Interviewer: The target is a phage ABA sandwich domain-containing protein from Janthinobacterium: MKNHENKIAANKRLAELLGWTNIAEVGGALVGTPPAGAAESRGQALVPDWMSDWAAAGLLVVEHRVDLEWSHDGQDVVAIINRSDMYGKFPVLLGDFSTPDEAARAAVVRAVTELVGCS

The starting nanobody is: EVQLVESGGGLVQPGGSLRLSCAASGFTFSEYVMSWVRQAPGKGLEWVATISMTENLMYYVDSVKGRFTISRDNAKKSLYLQMNSLRAEDTAVYYCARLKSKRLRPLSASDIDHRGQGTLVTVSS

A model of the two together, with the target as the first chain:
């Protein structure tokens, strides 16, 4: 089962891999210093809430060309990386989340986190 | 002592299949990115496939994509390569390799931490 602590940990891990620093939790959100060379100010900013926000997760889907597949038995949603030389499947149990949306976003974050961490 | 022992090689006809296995010991298998590399007679090493520690992300060289499948079983400390639709150019000694880094696209032979003795795959009529 995933909970708020798991969402924060997943977002923080991805943010760290993307180059965010000085990350702190403020009121259920993550705040930090964006990576150098980002379009944003060098001051503090909100870390995108990829785990909770389709607008944030959708940008990951587009940037990394993540596919979503729903298992025929209804137990999983699967994020898929299928690039010219890289392939991966990242299943998430629907039963571990309150909603299918949360499960789907978690699958996307899991896939992108591993892709960026293995690059 | 780190040991990697490959098995499953042999003689097979073009279009055939083989499954290679690698038994790992002497280290925490689940903490390493693992790879299959091969060396054809008189050639240098070629990277074939690499798999992440979690087993969820794989790299394949273009010549084997769609034909070969890398997999691992962290509980059994084993690495596998399922080779289908084999071609004469797949003839090589195949080595199980432990990598120094988490990158799936190895840059050079220096990325290999340890490798086994190899297993010979011959694809011939």
């Amino acid at each position: 089962m995933k909970n708020h602590e798991n969402k924060i940990a997943a977002n923080k891990r991805l943010a760290e891999l993307l180059g965010w620093t000085n990350i702190a939790e403020v009121g259920g959100a993550l705040v930090g210093t964006p990576p150098a060379g980002a379009a944003e100010s060098r001051g503090q900013a909100l870390v995108p809430d990829w785990m909770s926000d389709w607008a944030a997760a959708g940008l990951l889907v587009v940037e990394h060309r993540v596919d979503l597949e729903w298992s025929h038995d209804g137990q999983d949603v699967v994020a898929i990386i299928n690039r010219s030389d890289m392939y991966g499947k990242f299943p998430v149990l629907l039963g571990d989340f309150s909603t299918p949306d949360e499960a789907a976003r978690a699958a996307v974050v899991r896939a992108v986190t591993e892709l960026v961490g293995c690059s | 002592e780190v040991q990697l022992v490959e098995s499953g090689g042999g003689l097979v006809q073009p279009g055939g299949s083989l499954r290679l296995s690698c038994a790992a010991s002497g280290f925490t298998f689940s903490e390493y990115v693992m790879s299959w590399v091969r060396q054809a007679p008189g050639k240098g090493l070629e990277w074939v496939a690499t798999i992440s520690m979690t087993e969820n992300l794989m790299y394949y060289v273009d010549s084997v994509k769609g034909r070969f499948t890398i997999s691992r079983d962290n509980a059994k400390k084993s690495l596998y390569l399922q080779m289908n639709s084999l071609r004469a150019e797949d003839t090589a000694v195949y080595y199980c390799a432990r990598l120094k880094s988490k990158r799936l696209r190895p840059l050079s032979a220096s990325d290999i931490d340890h490798r086994g003795q190899g297993t010979l795959v011959t694809v011939s009529s």

Where do they meet?

Designer: The binder's CDR2, CDR3 and nearby framework face the target's strands and loop from Ile81 to Phe90, plus a helix carrying Glu114 and Cys118. Numbering is sequential along each chain, not an antibody scheme. Every structure and effect on binding here comes from a predictive model, not a measurement.

Interviewer: How does the candidate T54N/R103I/R105F compare with the start?

Designer: It comes out far behind in the prediction, with no reliable pose. Originally, Thr54 in CDR2 hydrogen-bonds to target Glu114, while in CDR3 Arg103 touches target Ser119 and Arg105 forms a salt bridge with target Asp85. The combined loss cannot be assigned to one mutation.

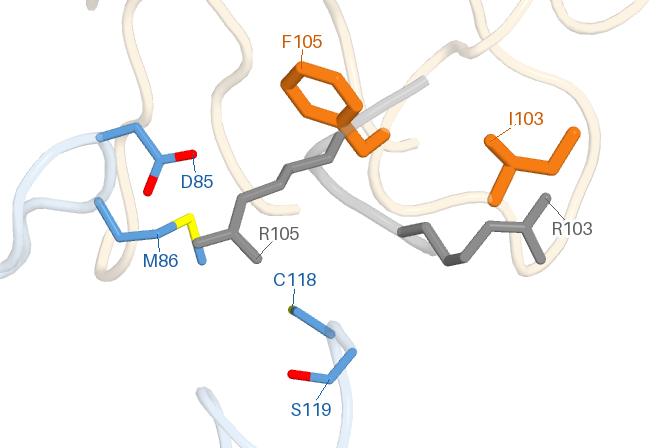
R105F and R103I are overlaid on the earlier pose, with old side chains gray, new ones orange, and target Asp85, Met86, Cys118 and Ser119 blue. Here and below, any dashes link polar atoms that lie close in one sampled model; the text follows the consensus of the predictions, so the two can differ.

Interviewer: What about T54R alone?

Designer: Predicted affinity decreases sharply, and the model cannot place the binder with confidence. Arginine could in principle pair with target Glu114, but is probably too long for the space threonine occupies.

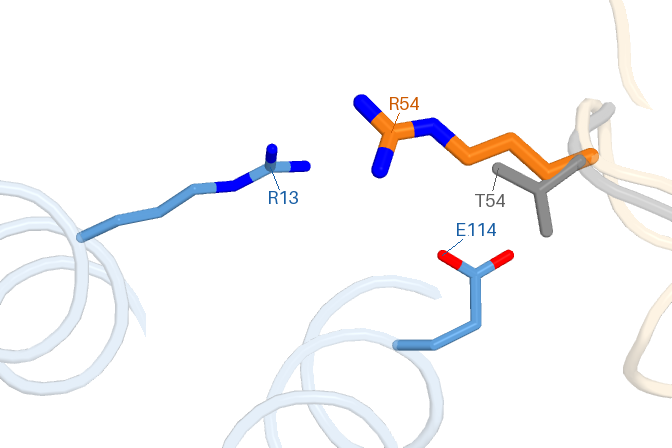
T54R is shown with target Arg13 and Glu114.

Interviewer: And E31D/S52N/P106I, one in each CDR?

Designer: That candidate is much less likely to bind, by the model, and its placement is uncertain. Of the original residues, only Ser52 has a steady contact, a hydrogen bond to target Glu114. Disrupting it is a plausible cause, though the other mutations may contribute.

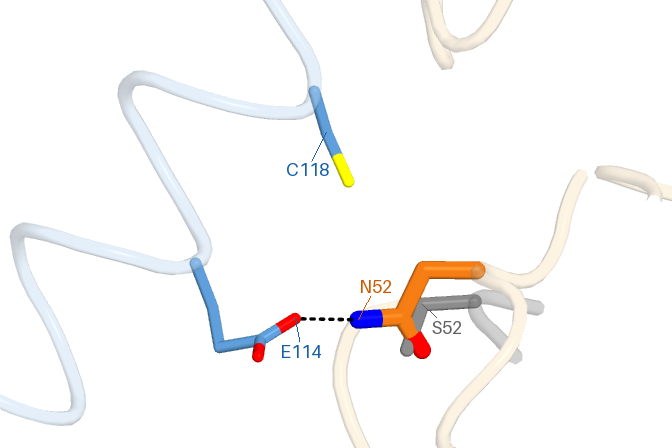
S52N appears with target Glu114 and Cys118.

Interviewer: What does N56S do in CDR2?

Designer: It is predicted to be deleterious. Serine still rests against target Phe90, but Asn56's hydrogen bonds to the backbone of target Lys89 disappear. The smaller side chain seems to offer nothing in exchange.

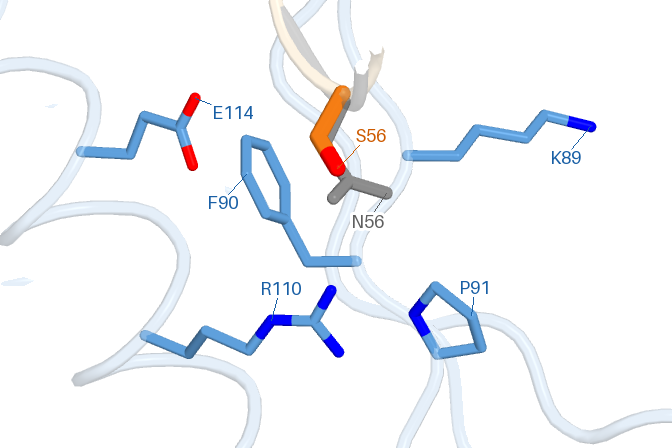
N56S is drawn with target Lys89 and Phe90.

Interviewer: And Y59W, further along CDR2?

Designer: Predicted affinity increases, so this replaces the start as the baseline for comparison. Tyrosine only packs against target Asp85. Tryptophan, whose ring NH is a hydrogen-bond donor, keeps that packing and adds a bond to the same residue, which probably explains the gain.

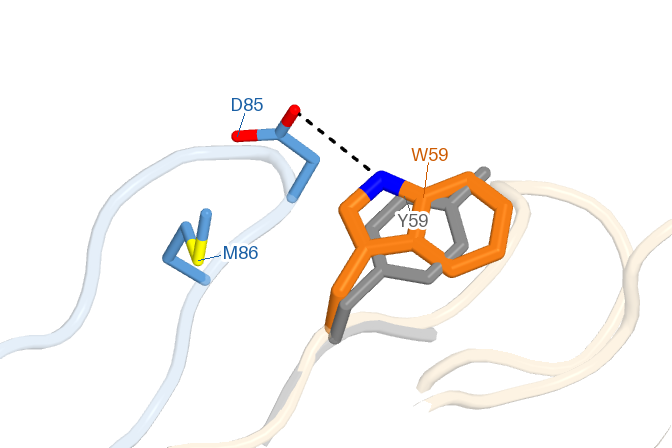
Y59W is shown beside target Asp85 and Met86.

Interviewer: How does R103K fare in CDR3?

Designer: It is predicted to be neutral and is not kept. In this baseline, Arg103 only grazes target Cys118 and Ser119. Lysine lies against Ser119 and hydrogen-bonds to its backbone, while binder Leu57 loses contact with target Met86, so the changes may cancel.

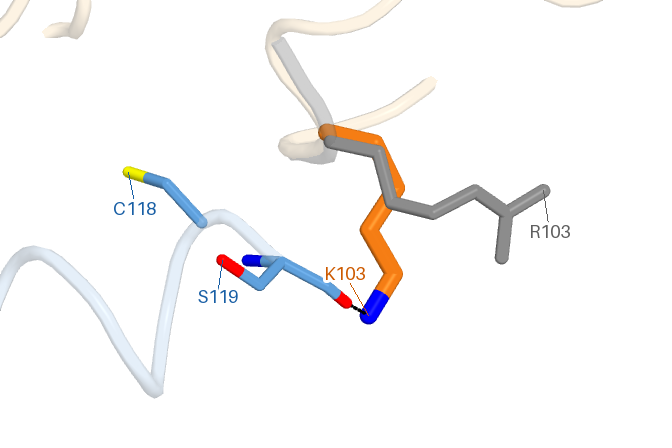
R103K appears with target Cys118 and Ser119.

Interviewer: What about L57V in CDR2?

Designer: The prediction puts it far behind, without a dependable pose. Leu57 nestles among target Ile81, Met86, Phe90, Glu114, Leu115 and Cys118, a largely hydrophobic pocket between strands and helix. Valine is shorter and branches nearer the backbone, so presumably cannot fill it.

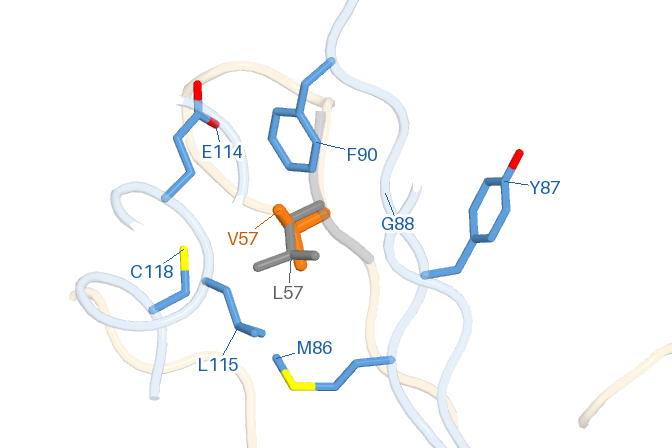
L57V is shown with target residues including Met86, Phe90, Leu115 and Cys118.

Interviewer: What happens with E55G/N56L/S101T?

Designer: It comes out ahead in the prediction and becomes the baseline. Leu56 gives up the bonds to target Lys89 but stays against target Phe90, whose aromatic ring may suit a hydrophobic neighbour. Framework Lys65 also loses some contact with the target loop. Binder positions 55 in CDR2 and 101 in CDR3 have no steady contact before or after, yet could affect loop shape, so the credit belongs to the set.

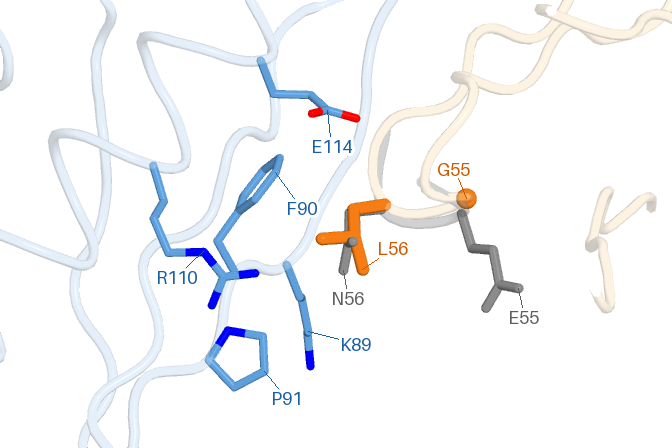
N56L and E55G are drawn with target Lys89, Phe90 and Arg110.

Interviewer: And L56D on that baseline?

Designer: Predicted affinity decreases. Aspartate still touches target Phe90 and gains a salt bridge with target Arg110, but sits close to the target's negatively charged Glu114. Repulsion and the loss of hydrophobic surface may outweigh the new pairing.

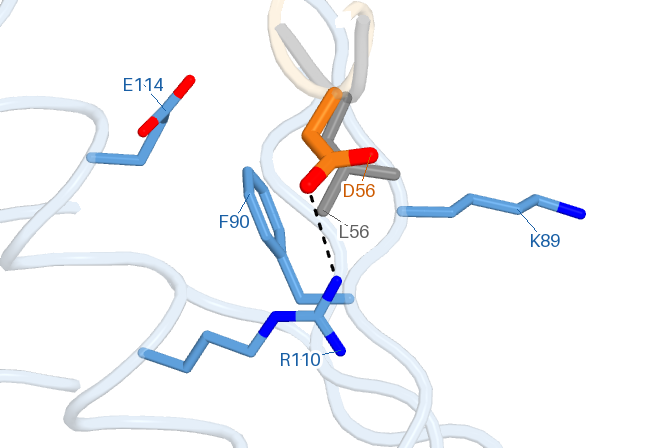
L56D appears with target Phe90, Arg110 and Glu114.

Interviewer: What does L107K do in CDR3?

Designer: It is predicted to be beneficial and joins the baseline. Neither side chain touches the target steadily. Elsewhere, binder Lys65 regains its hydrogen bond to the backbone of target Arg83 and its packing against Ser84, while binder Arg103 leaves target Ser119. These indirect shifts do not clearly explain the gain.

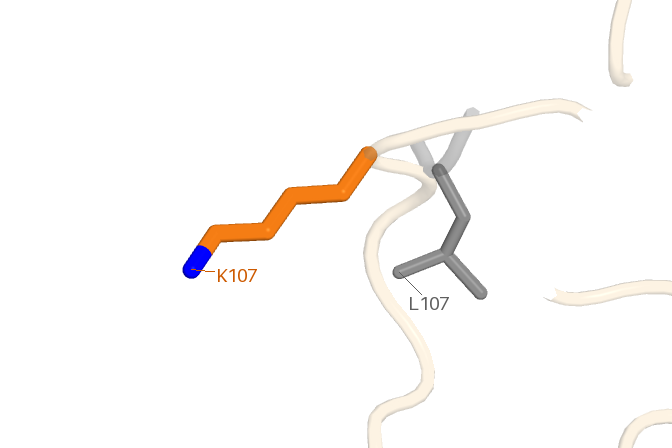
L107K is shown with no target residue near enough to draw.

Interviewer: How about L104F, in the same loop?

Designer: By the model, it is far less likely to bind. Leu104 fits against target Met86 and Cys118 and shares a backbone hydrogen bond with the latter. Phenylalanine retains only the Cys118 packing. Other contacts rearrange, with binder Trp59 leaving target Asp85 for Cys118, which suggests the ring displaces its neighbours.

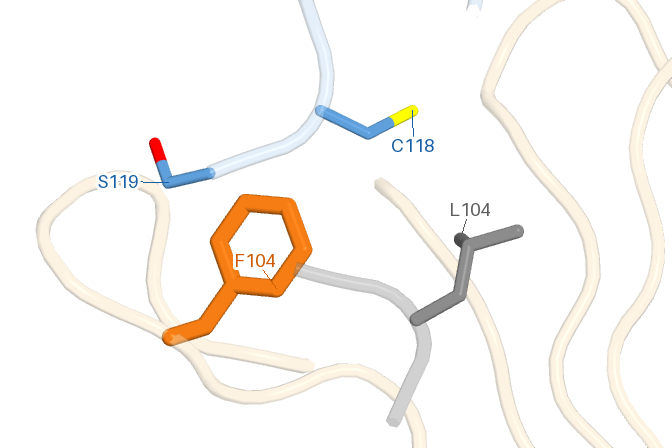
L104F appears with target Cys118 and Ser119, with the old binder overlaid on the new pose.

Interviewer: And T54S?

Designer: Predicted affinity is about unchanged, and threonine stays. Serine loses the packing against target Glu114 but preserves the hydrogen bond, suggesting that the hydroxyl matters more than the methyl group.

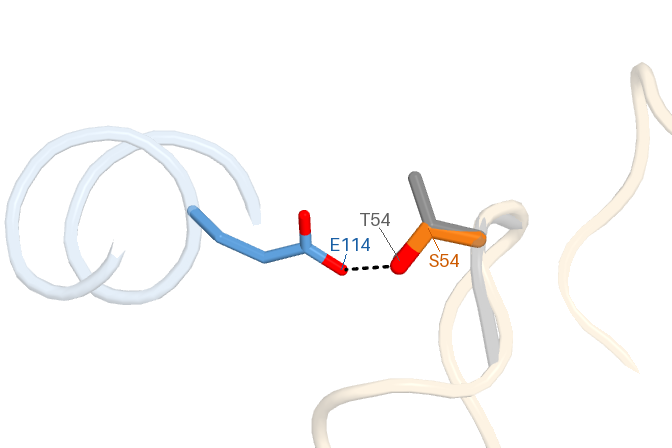
T54S is drawn beside target Glu114.

Interviewer: What about T54Q?

Designer: That comes out behind in the prediction. Glutamine can donate hydrogen bonds, yet makes no lasting contact with target Glu114. Its polar end probably lies too far from the backbone to replace the hydroxyl.

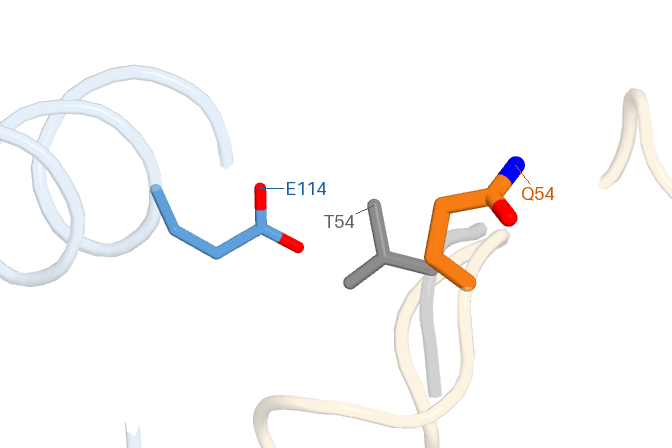
T54Q is shown with target Glu114.

Interviewer: How does L104W compare?

Designer: It is predicted to be strongly deleterious. No trustworthy pose emerges, so I can only infer that tryptophan is too bulky for leucine's place against target Met86 and Cys118.

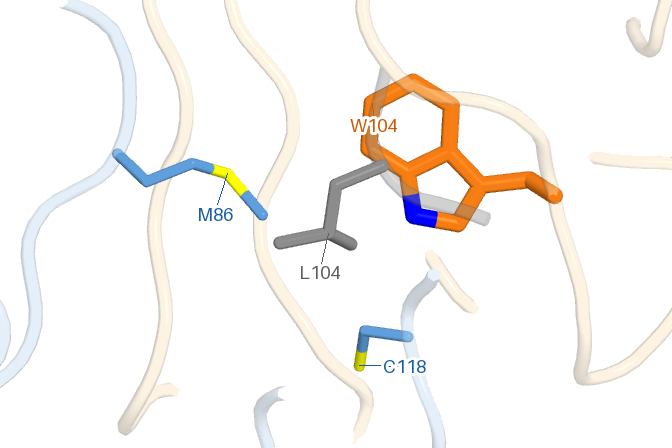
L104W is overlaid on the earlier pose beside target Met86 and Cys118.

Interviewer: And R105L, next door?

Designer: The model makes that candidate less likely to bind. The salt bridge to target Asp85 disappears, leucine finds no steady partner, and binder Lys65 loosens its hold on the target loop. Charge pairing appears useful here.

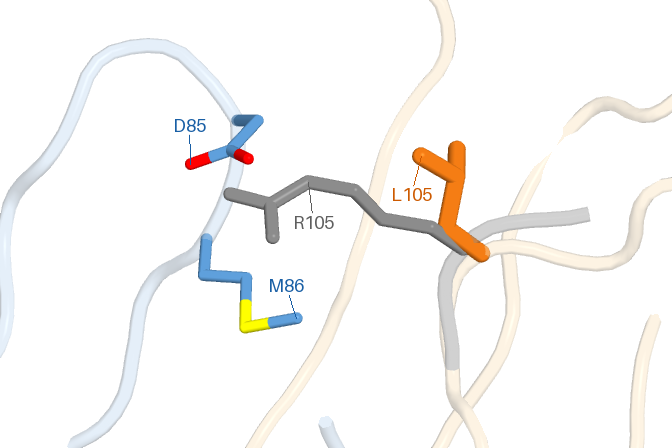
R105L appears with target Asp85 and Met86.

Interviewer: What does L104P do?

Designer: Predicted affinity decreases greatly. Proline has no backbone NH to donate, and the hydrogen bond with target Cys118 goes, along with the packing against target Met86. It merely brushes Cys118, and binder Leu57 loses target Ile81 and Cys118, so the disturbance seems to spread.

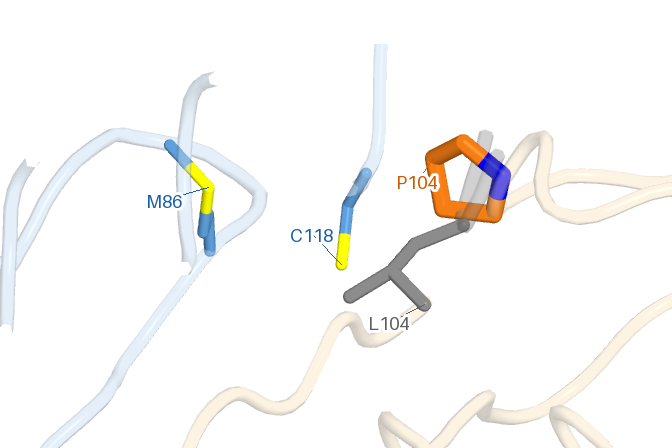
L104P is drawn with target Met86 and Cys118.

Interviewer: And L104Y?

Designer: It falls far behind in the prediction, with no convincing placement. As with the other aromatics, its ring probably fits poorly where leucine meets target Met86 and Cys118.

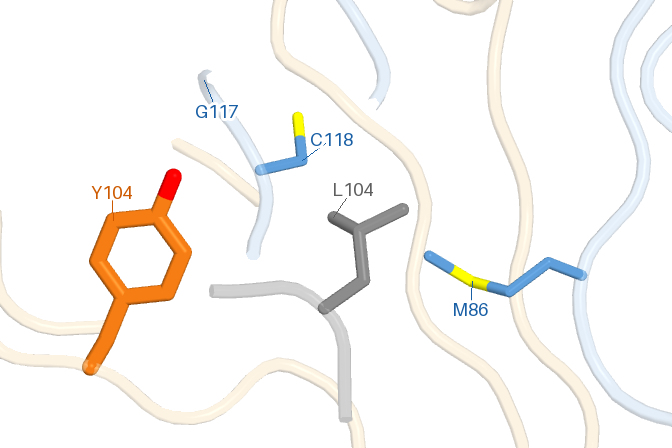
L104Y is overlaid on the earlier pose with target Met86, Gly117 and Cys118.

Interviewer: Which candidate ranks highest overall?

Designer: The one carrying E55G/N56L/Y59W/S101T/L107K, which has a confidently modelled interface and comes out far ahead of the start in the prediction: EVQLVESGGGLVQPGGSLRLSCAASGFTFSEYVMSWVRQAPGKGLEWVATISMTGLLMWYVDSVKGRFTISRDNAKKSLYLQMNSLRAEDTAVYYCARLKTKRLRPKSASDIDHRGQGTLVTVSS

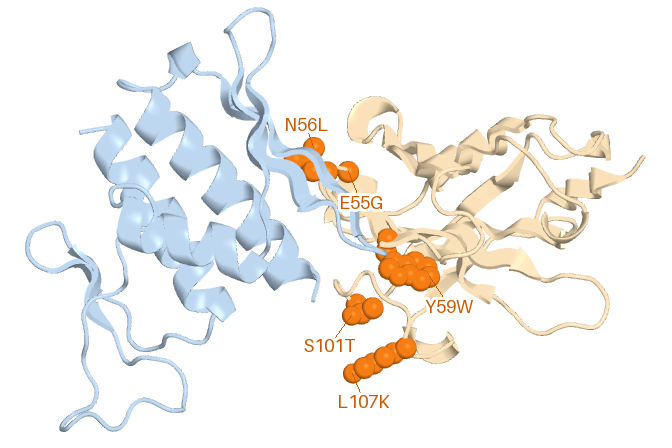
The final complex shows the target in pale blue and the binder in pale orange, with side chains that differ from the start as orange spheres.

Interviewer: So what does this target want from a binder?

Designer: The predictions favor leucines at binder positions 57 and 104, against the hydrophobic surface around target Met86 and Cys118, and small hydroxyl side chains facing target Glu114, at 54 and probably 52. Target Asp85 is well served by tryptophan at 59 and arginine at 105. Leucine at 56 appears to suit target Phe90, though its gain comes only as part of a set. Binder Met58 and Tyr60 add backbone hydrogen bonds to target Tyr87 and Asp85, respectively, but no candidate varies them.

On the binder, the predictions disfavor valine at 57, aromatics or proline at 104, long side chains at 54, serine or aspartate at 56, and trading the charge at 105 for leucine.